Target, a DinB-like domain-containing protein from an Acidobacteriota bacterium: MEAACSLERLPGIGLLEQTPMILEKLLLAVPPEMLEWKPSTERWSVSEVLGHLAETEETFRERTRRMIEEDLPFLESYDQNASHAAGNYSGRPAREQLKRFCHKRDRALAWLRYLPAGVATRTGRHAELGQITVGELMNEWAFHDLGHIRQIAELYRARAFYPEMGAFQRYYTVRP

Starting design, a 68-residue minibinder: MEKMITVTIKYAGKTKTIEITEEELKKLIRKTDVFESPEPGKVSLEKEKDLGWITIEVDAEDVKEALE

Backbone model:
Amino acid sequence: MEAACSLERLPGIGLLEQTPMILEKLLLAVPPEMLEWKPSTERWSVSEVLGHLAETEETFRERTRRMIEEDLPFLESYDQNASHAAGNYSGRPAREQLKRFCHKRDRALAWLRYLPAGVATRTGRHAELGQITVGELMNEWAFHDLGHIRQIAELYRARAFYPEMGAFQRYYTVRP
Amino acid sequence: MEKMITVTIKYAGKTKTIEITEEELKKLIRKTDVFESPEPGKVSLEKEKDLGWITIEVDAEDVKEALE
């Protein structure tokens, strides 16, 4: 259990601990073919969203580590295009991407739980945002999780349910 | 006279309001996720860029017309 011997916890950990379970339940809620559907060639499927989450775990964890261990480290801009070159996520089913993500999240949580509560005030310099704190980064990490959970929910609304709503479609000015 | 559509772009604490064509709006819709906005009558076209988020606010009726 994540809190068996914990002290005061860093912000965001409560959600970070739940994201793997939320994603597992979402994948169970629709037929497997839904997980590979893309709204357009320029938008992600569920599988690709999960791959993105798995790839960005290291960035969040490393930024957190550097801010705790170094004095006001400079945090370089994340280059999503270099990390998500076309095809980096292709050919991997959503369940494999989820396993990759869950493994990385478990490793991050095992480390995060042992951090002293006071590290939330440690700082770093973000390339675009200026000075930030570990507490702010931890909140943004959880916020990013929810952003992608919302993204997956919208894929379900657009593909699985809205087309079959018949008359109820008239309640919604813009389809998902 | 070409109809122009007002959109508000928000990124990294900066806000910019511009006018675009219906064709440009159609291209944006294809590249973004469409969400309901907290502001009545508007939708948010959203895309993650470099772990940041771009939000483009636009009237729901303009998006509906662009999709028809």

The site spans several target helices, which present polar side chains such as H52, H144, H148, R150 and Q151. Around them lie target loops carrying R43, Y78, Q80 and E128, and a tail that includes T173 and V174. The binder meets this surface with its strands, a loop between two of them, and parts of both helices. All structures and binding outcomes described here come from prediction rather than from experiment.

## Trial 1: E36Y

Binder E36, in strand 3, only grazes target R157 and Y172. Replacing it with tyrosine is predicted to weaken binding, and E36 stays. The variant has no reliable placement on the target. A negative charge near R157 may help, but such faint contacts do not establish a cause.

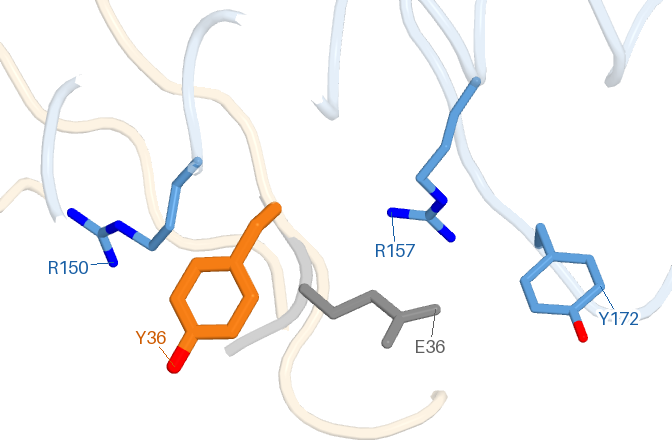
E36Y near target R150, R157 and Y172, with the old side chain gray, the new one orange and target residues blue. Here and below, any dashes link polar atoms that lie close in one sampled model; some don't hold up in repeat predictions, and the text doesn't count them.

## Trial 2: D50N

Binder D50, in the loop after strand 4, rests against target Y78, hydrogen-bonds with Q80 and lies close to the like-charged D79. Asparagine is superior by the score and is carried forward. N50 hydrogen-bonds to target S77, E128 and the Y78 backbone, while binder L51 loses contact with target H144. A neutral amide probably suits this acidic neighborhood because it removes repulsion and can donate hydrogen bonds.

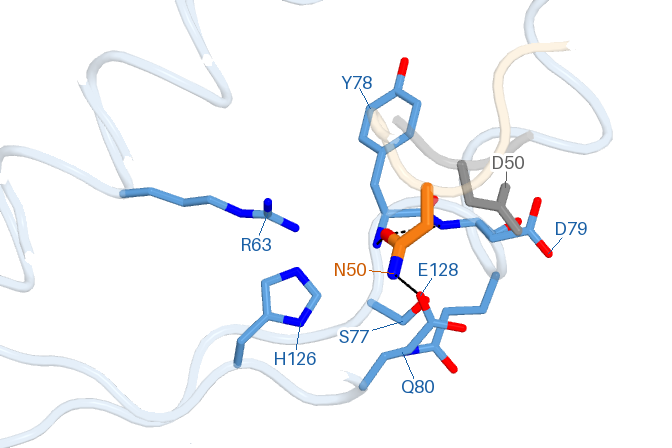
D50N among target S77, Y78, D79, Q80 and E128.

## Trial 3: T17I, I18K and N50D

Binder T17 and I18, in strand 2, have no consistent target contact, whereas N50 engages target S77, Y78 and E128. The three changes together are predicted to weaken binding and are dropped. I17 and K18 also make no lasting contact, and D50 returns to the vicinity of target D79. Binder L51 regains target H144, but binder W53 loses target G147. Renewed repulsion is plausible, although the changes are not separated.

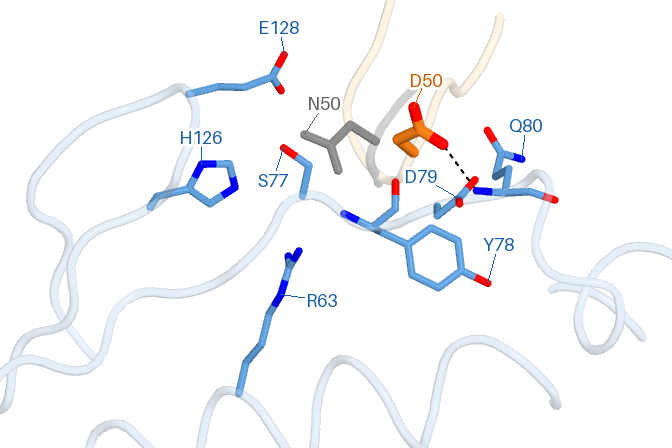
N50D beside target S77, Y78, D79 and E128.

## Trial 4: F35G, E48P and W53I

Binder F35 lies against target R150 and E154, E48 hydrogen-bonds to target H52, H144 and H148, and W53 covers target G147 and H148. With all three replaced, the design is far inferior by the score and is set aside. No dependable complex emerges. Two aromatic surfaces and a hydrogen-bond acceptor vanish at once, and proline may distort strand 4, so no single change can take the blame.

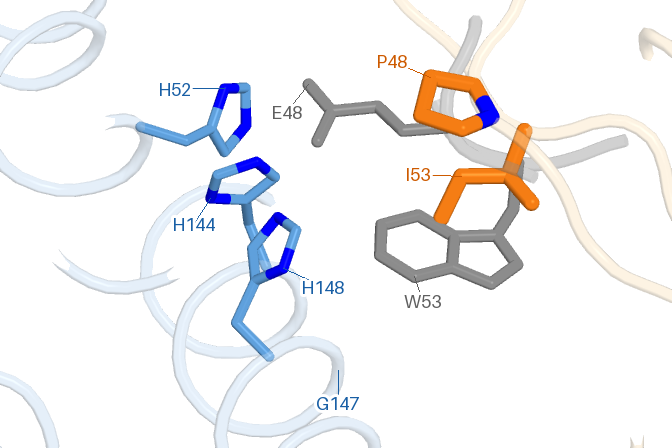
W53I and E48P, overlaid on the earlier design's pose, near target H52, H144, G147 and H148.

## Trial 5: L67Q

Binder L67, at the end of helix 2, makes no lasting contact with the target. Glutamine is predicted to strengthen binding and joins N50 in the best design so far. Q67 lies against target R175 and forms hydrogen bonds involving both residues' backbones. Binder E48 also picks up contact with target Q80. The polar side chain may help secure the target's tail.

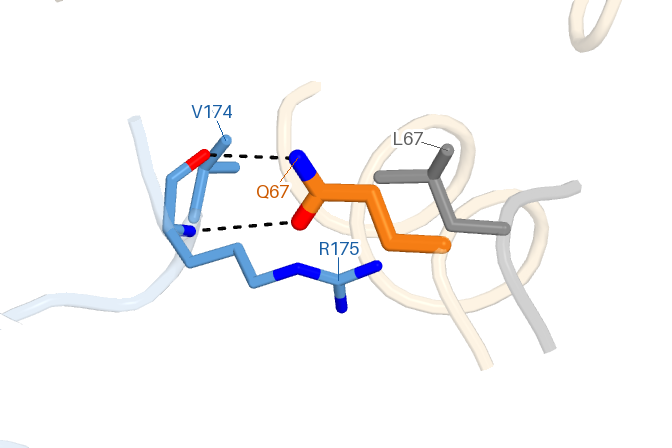
L67Q beside target V174 and R175.

## Trial 6: D33E

In strand 3, binder D33 forms a salt bridge with target R43 and a hydrogen bond with Q151. Lengthening it to glutamate leaves the score about level, so D33 remains. E33 keeps the salt bridge and touches Q151 without the hydrogen bond. The charge seems to matter more than the reach.

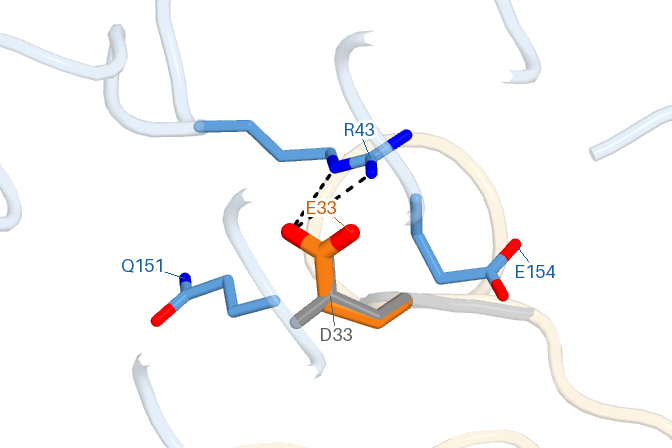
D33E near target R43, Q151 and E154.

## Trial 7: V7I

Binder V7, in strand 1, has no regular partner on the target. Isoleucine makes little difference to predicted binding and is not adopted. It gains no contact, and the fold apparently accommodates the extra carbon.

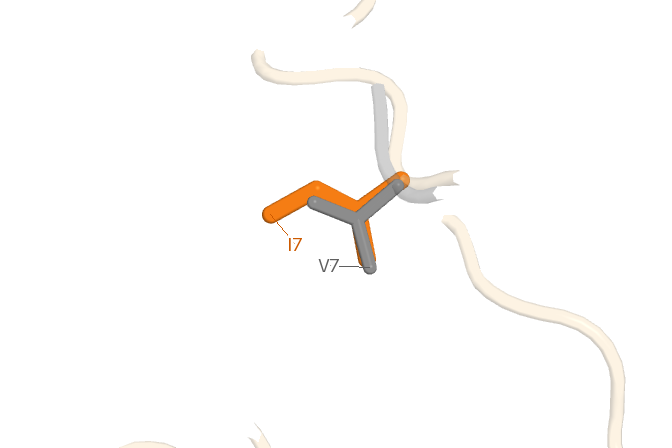
V7I, with no target residue near enough to be drawn.

## Trial 8: N50D

In the model of the best design so far, binder N50 simply rests on target Y78. Aspartate, now introduced alone, is predicted to weaken binding greatly, and N50 stays. The variant cannot be placed with confidence. Repulsion from target D79 again fits, although the contacts do not explain why the penalty is so large when earlier D50 designs do dock.

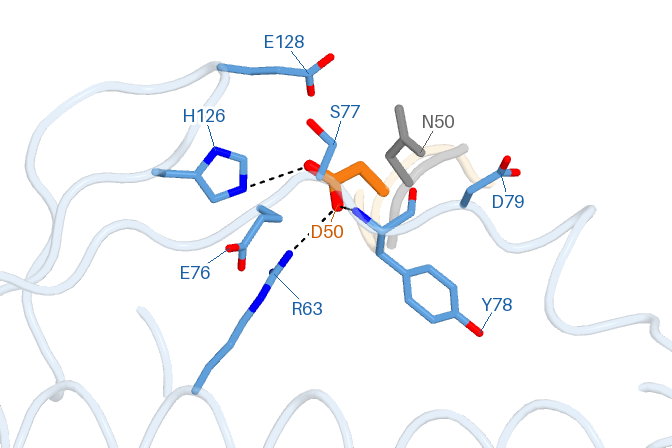
N50D near target S77, Y78, D79 and E128.

## Trial 9: Q67M

Binder Q67 touches and hydrogen-bonds with target R175. Methionine is about equal by the score, and Q67 is retained. M67 gives up the hydrogen bonds and leans on target V174 instead. Polarity is therefore not essential: a long, flexible side chain may reach the tail more readily than branched leucine does.

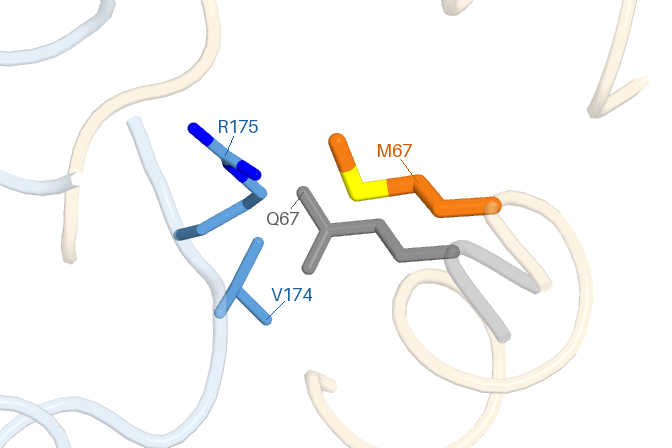
Q67M beside target V174 and R175.

## Trial 10: E46F

Binder E46, in strand 4, makes a salt bridge with target R150. The change to phenylalanine is inferior by the score and is discarded. The ring does lie against R150, but this contact appears to be a poor substitute for paired charges.

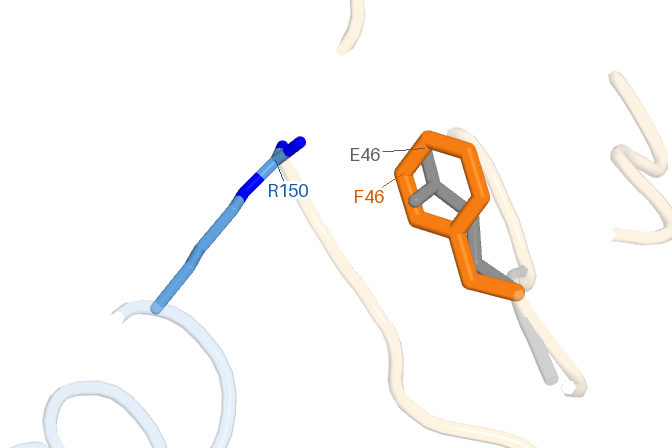
E46F next to target R150.

## Trial 11: E46D

The same salt bridge, from binder E46 to target R150, now meets a change that keeps the charge and shortens the side chain. Aspartate is predicted to weaken binding sharply, so glutamate stays. No trustworthy pose results. Aspartate may fall short of R150, and it is less suited to a strand. Together with trial 10, this suggests that both charge and length count.

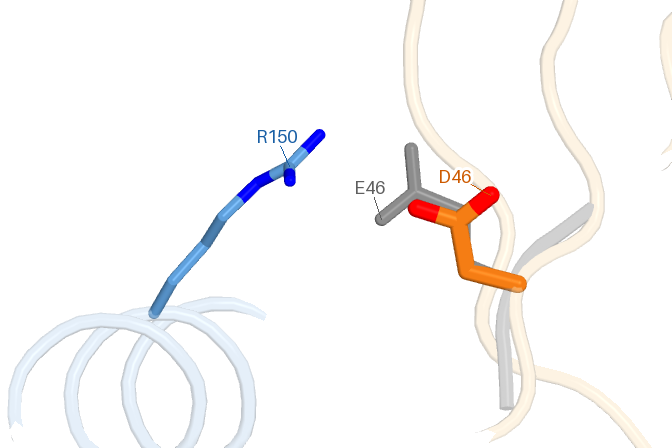
E46D, overlaid on the earlier design's pose, near target R150.

## Trial 12: L51I

Binder L51, in the loop, nestles among target T56, T59, F60 and Y78. Its isomer isoleucine is far inferior by the score and is rejected. The binder's position becomes uncertain. Since the two residues are equally large and similarly hydrophobic, shape is the likely cause: branching next to the backbone may fit neither the pocket nor the loop.

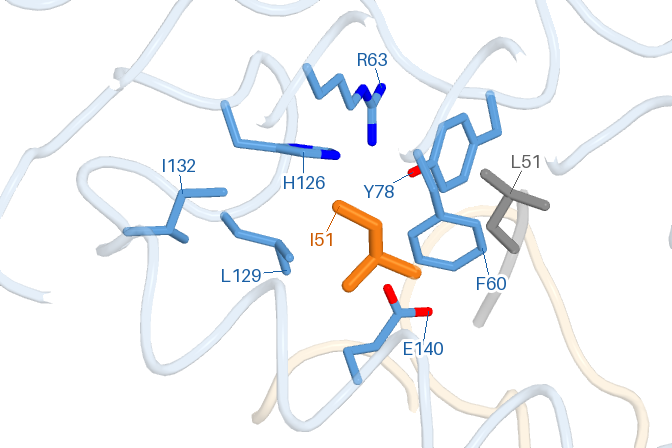
L51I near target F60, R63, Y78, H126 and L129.

## Trial 13: N50W

Binder N50, which contacts target Y78, becomes tryptophan. This is predicted to weaken binding severely, and asparagine remains. The models give no convincing complex. Tryptophan is neutral too, so avoiding negative charge is evidently insufficient; its bulk probably crowds this polar spot.

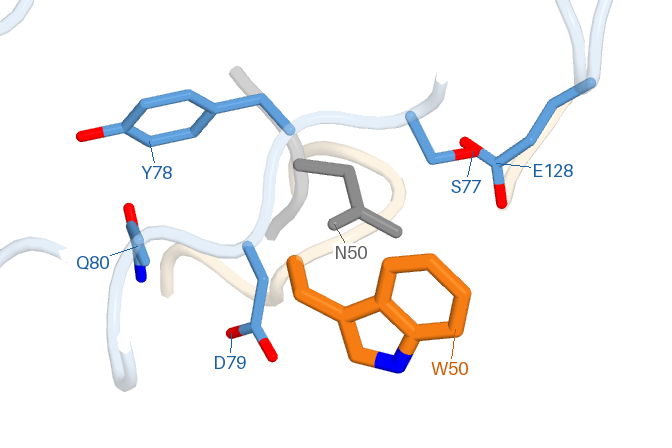
N50W, overlaid on the earlier design's pose, near target S77, Y78, D79, Q80 and E128.

## Trial 14: K47D

Binder K47, in strand 4, holds no persistent contact with the target. Reversing its charge gives a design much inferior by the score, and K47 is kept. D47 finds no partner either, yet the binder shifts: its Y11 leaves target E128, its E48 leaves target Q80, and its K49 meets target W44. Direct contacts at position 47 do not explain this; altered electrostatics or a disturbed strand might.

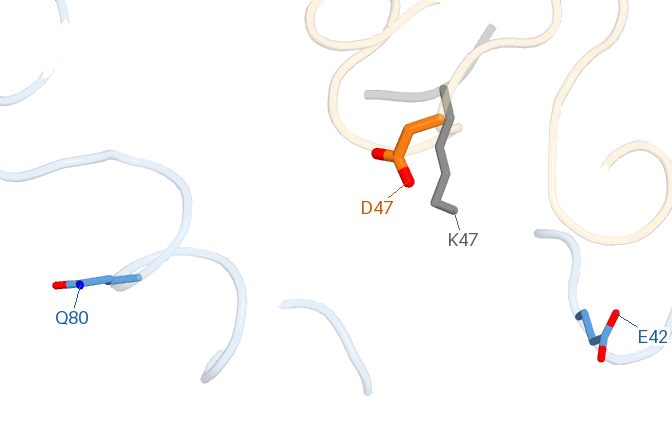
K47D near target E42 and Q80.

## Trial 15: F35V, E48P and T55R

Binder F35 contacts target R150 and E154, E48 engages the three target histidines and Q80, and T55 in strand 5 has no steady partner. The combination is predicted to weaken binding substantially and is not kept. Again there is no reliable docking. E48P is shared with trial 4, but both trials also remove the ring at position 35, so the effects remain entangled.

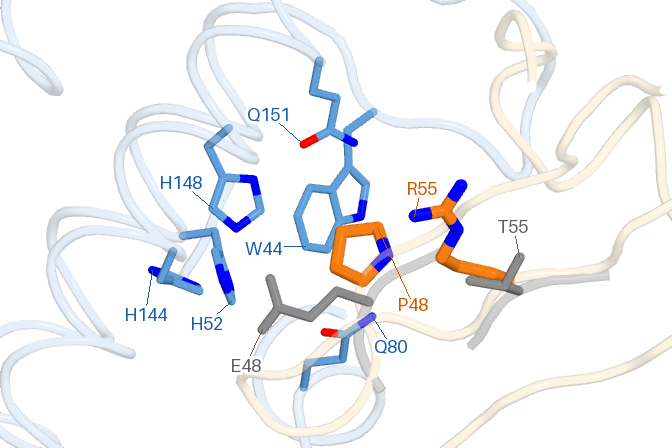
E48P and T55R near target W44, H52, Q80, H144 and H148.

## Trial 16: D33E, V34L and F35Y

Along strand 3, binder D33 pairs with target R43 and Q151, V34 brushes target E154, V174 and R175, and F35 lies on target R150 and E154. The triple change is superior by the score and becomes the best design so far. E33 and Y35 preserve their predecessors' contacts, while L34 settles against target V174. Leucine's longer reach may help, as may a ring bearing a hydroxyl beside charged residues, but neither is tested alone.

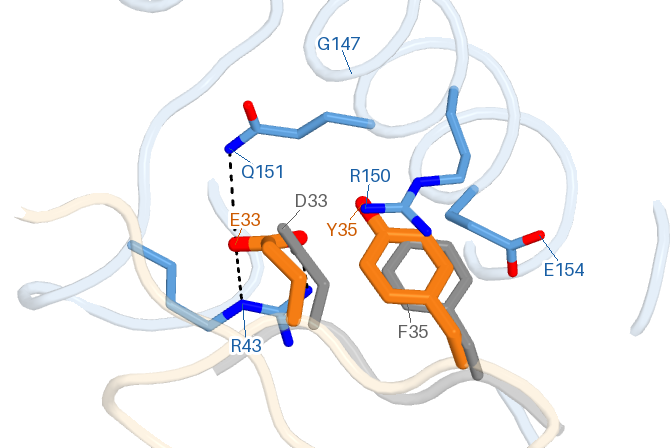
F35Y and D33E near target R43, R150, Q151 and E154.

## Trial 17: E33D

Binder E33 holds a salt bridge to target R43 and a hydrogen bond to Q151. Returning to aspartate leaves predicted binding essentially unchanged, and E33 stays. D33 makes the same contacts. As in trial 6, the two acids are interchangeable, which points to V34L, F35Y or both as the source of the preceding gain.

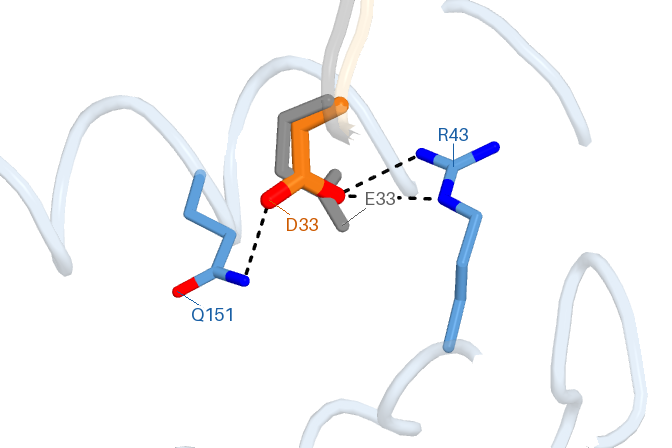
E33D beside target R43 and Q151.

## The final design

The best design overall carries D33E, V34L, F35Y, D50N and L67Q. It is far superior to the start by the score, and its interface is predicted with confidence.

Final sequence: MEKMITVTIKYAGKTKTIEITEEELKKLIRKTELYESPEPGKVSLEKEKNLGWITIEVDAEDVKEAQE

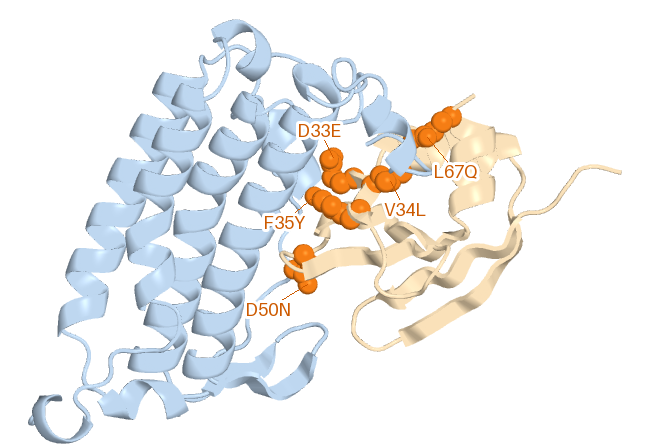
The final complex, with the target pale blue, the binder pale orange and side chains that differ from the start as orange spheres.

## What this target wants

The predictions favor acids facing the target's arginines. Binder position 33 accepts aspartate or glutamate against target R43, whereas position 46 prefers glutamate against target R150. They also favor a small neutral amide at binder position 50, beside target Y78 and D79, and leucine at 51, in the pocket formed by target T56, T59, F60 and Y78.

The modelled interface further rests on binder E48 among target H52, H144 and H148, W53 over target G147 and H148, and an aromatic ring at 35 against target R150 and E154, although these positions are only changed in groups. Binder L34, V43, A60, V63 and K64 line the target's tail, where glutamine or methionine at 67 adds a contact.

The changes to avoid, by these predictions, are aspartate or tryptophan at binder position 50, isoleucine at 51, aspartate or phenylalanine at 46, and proline at 48 combined with loss of the ring at 35. Binder E36 and K47 are also best retained, despite making little or no direct contact.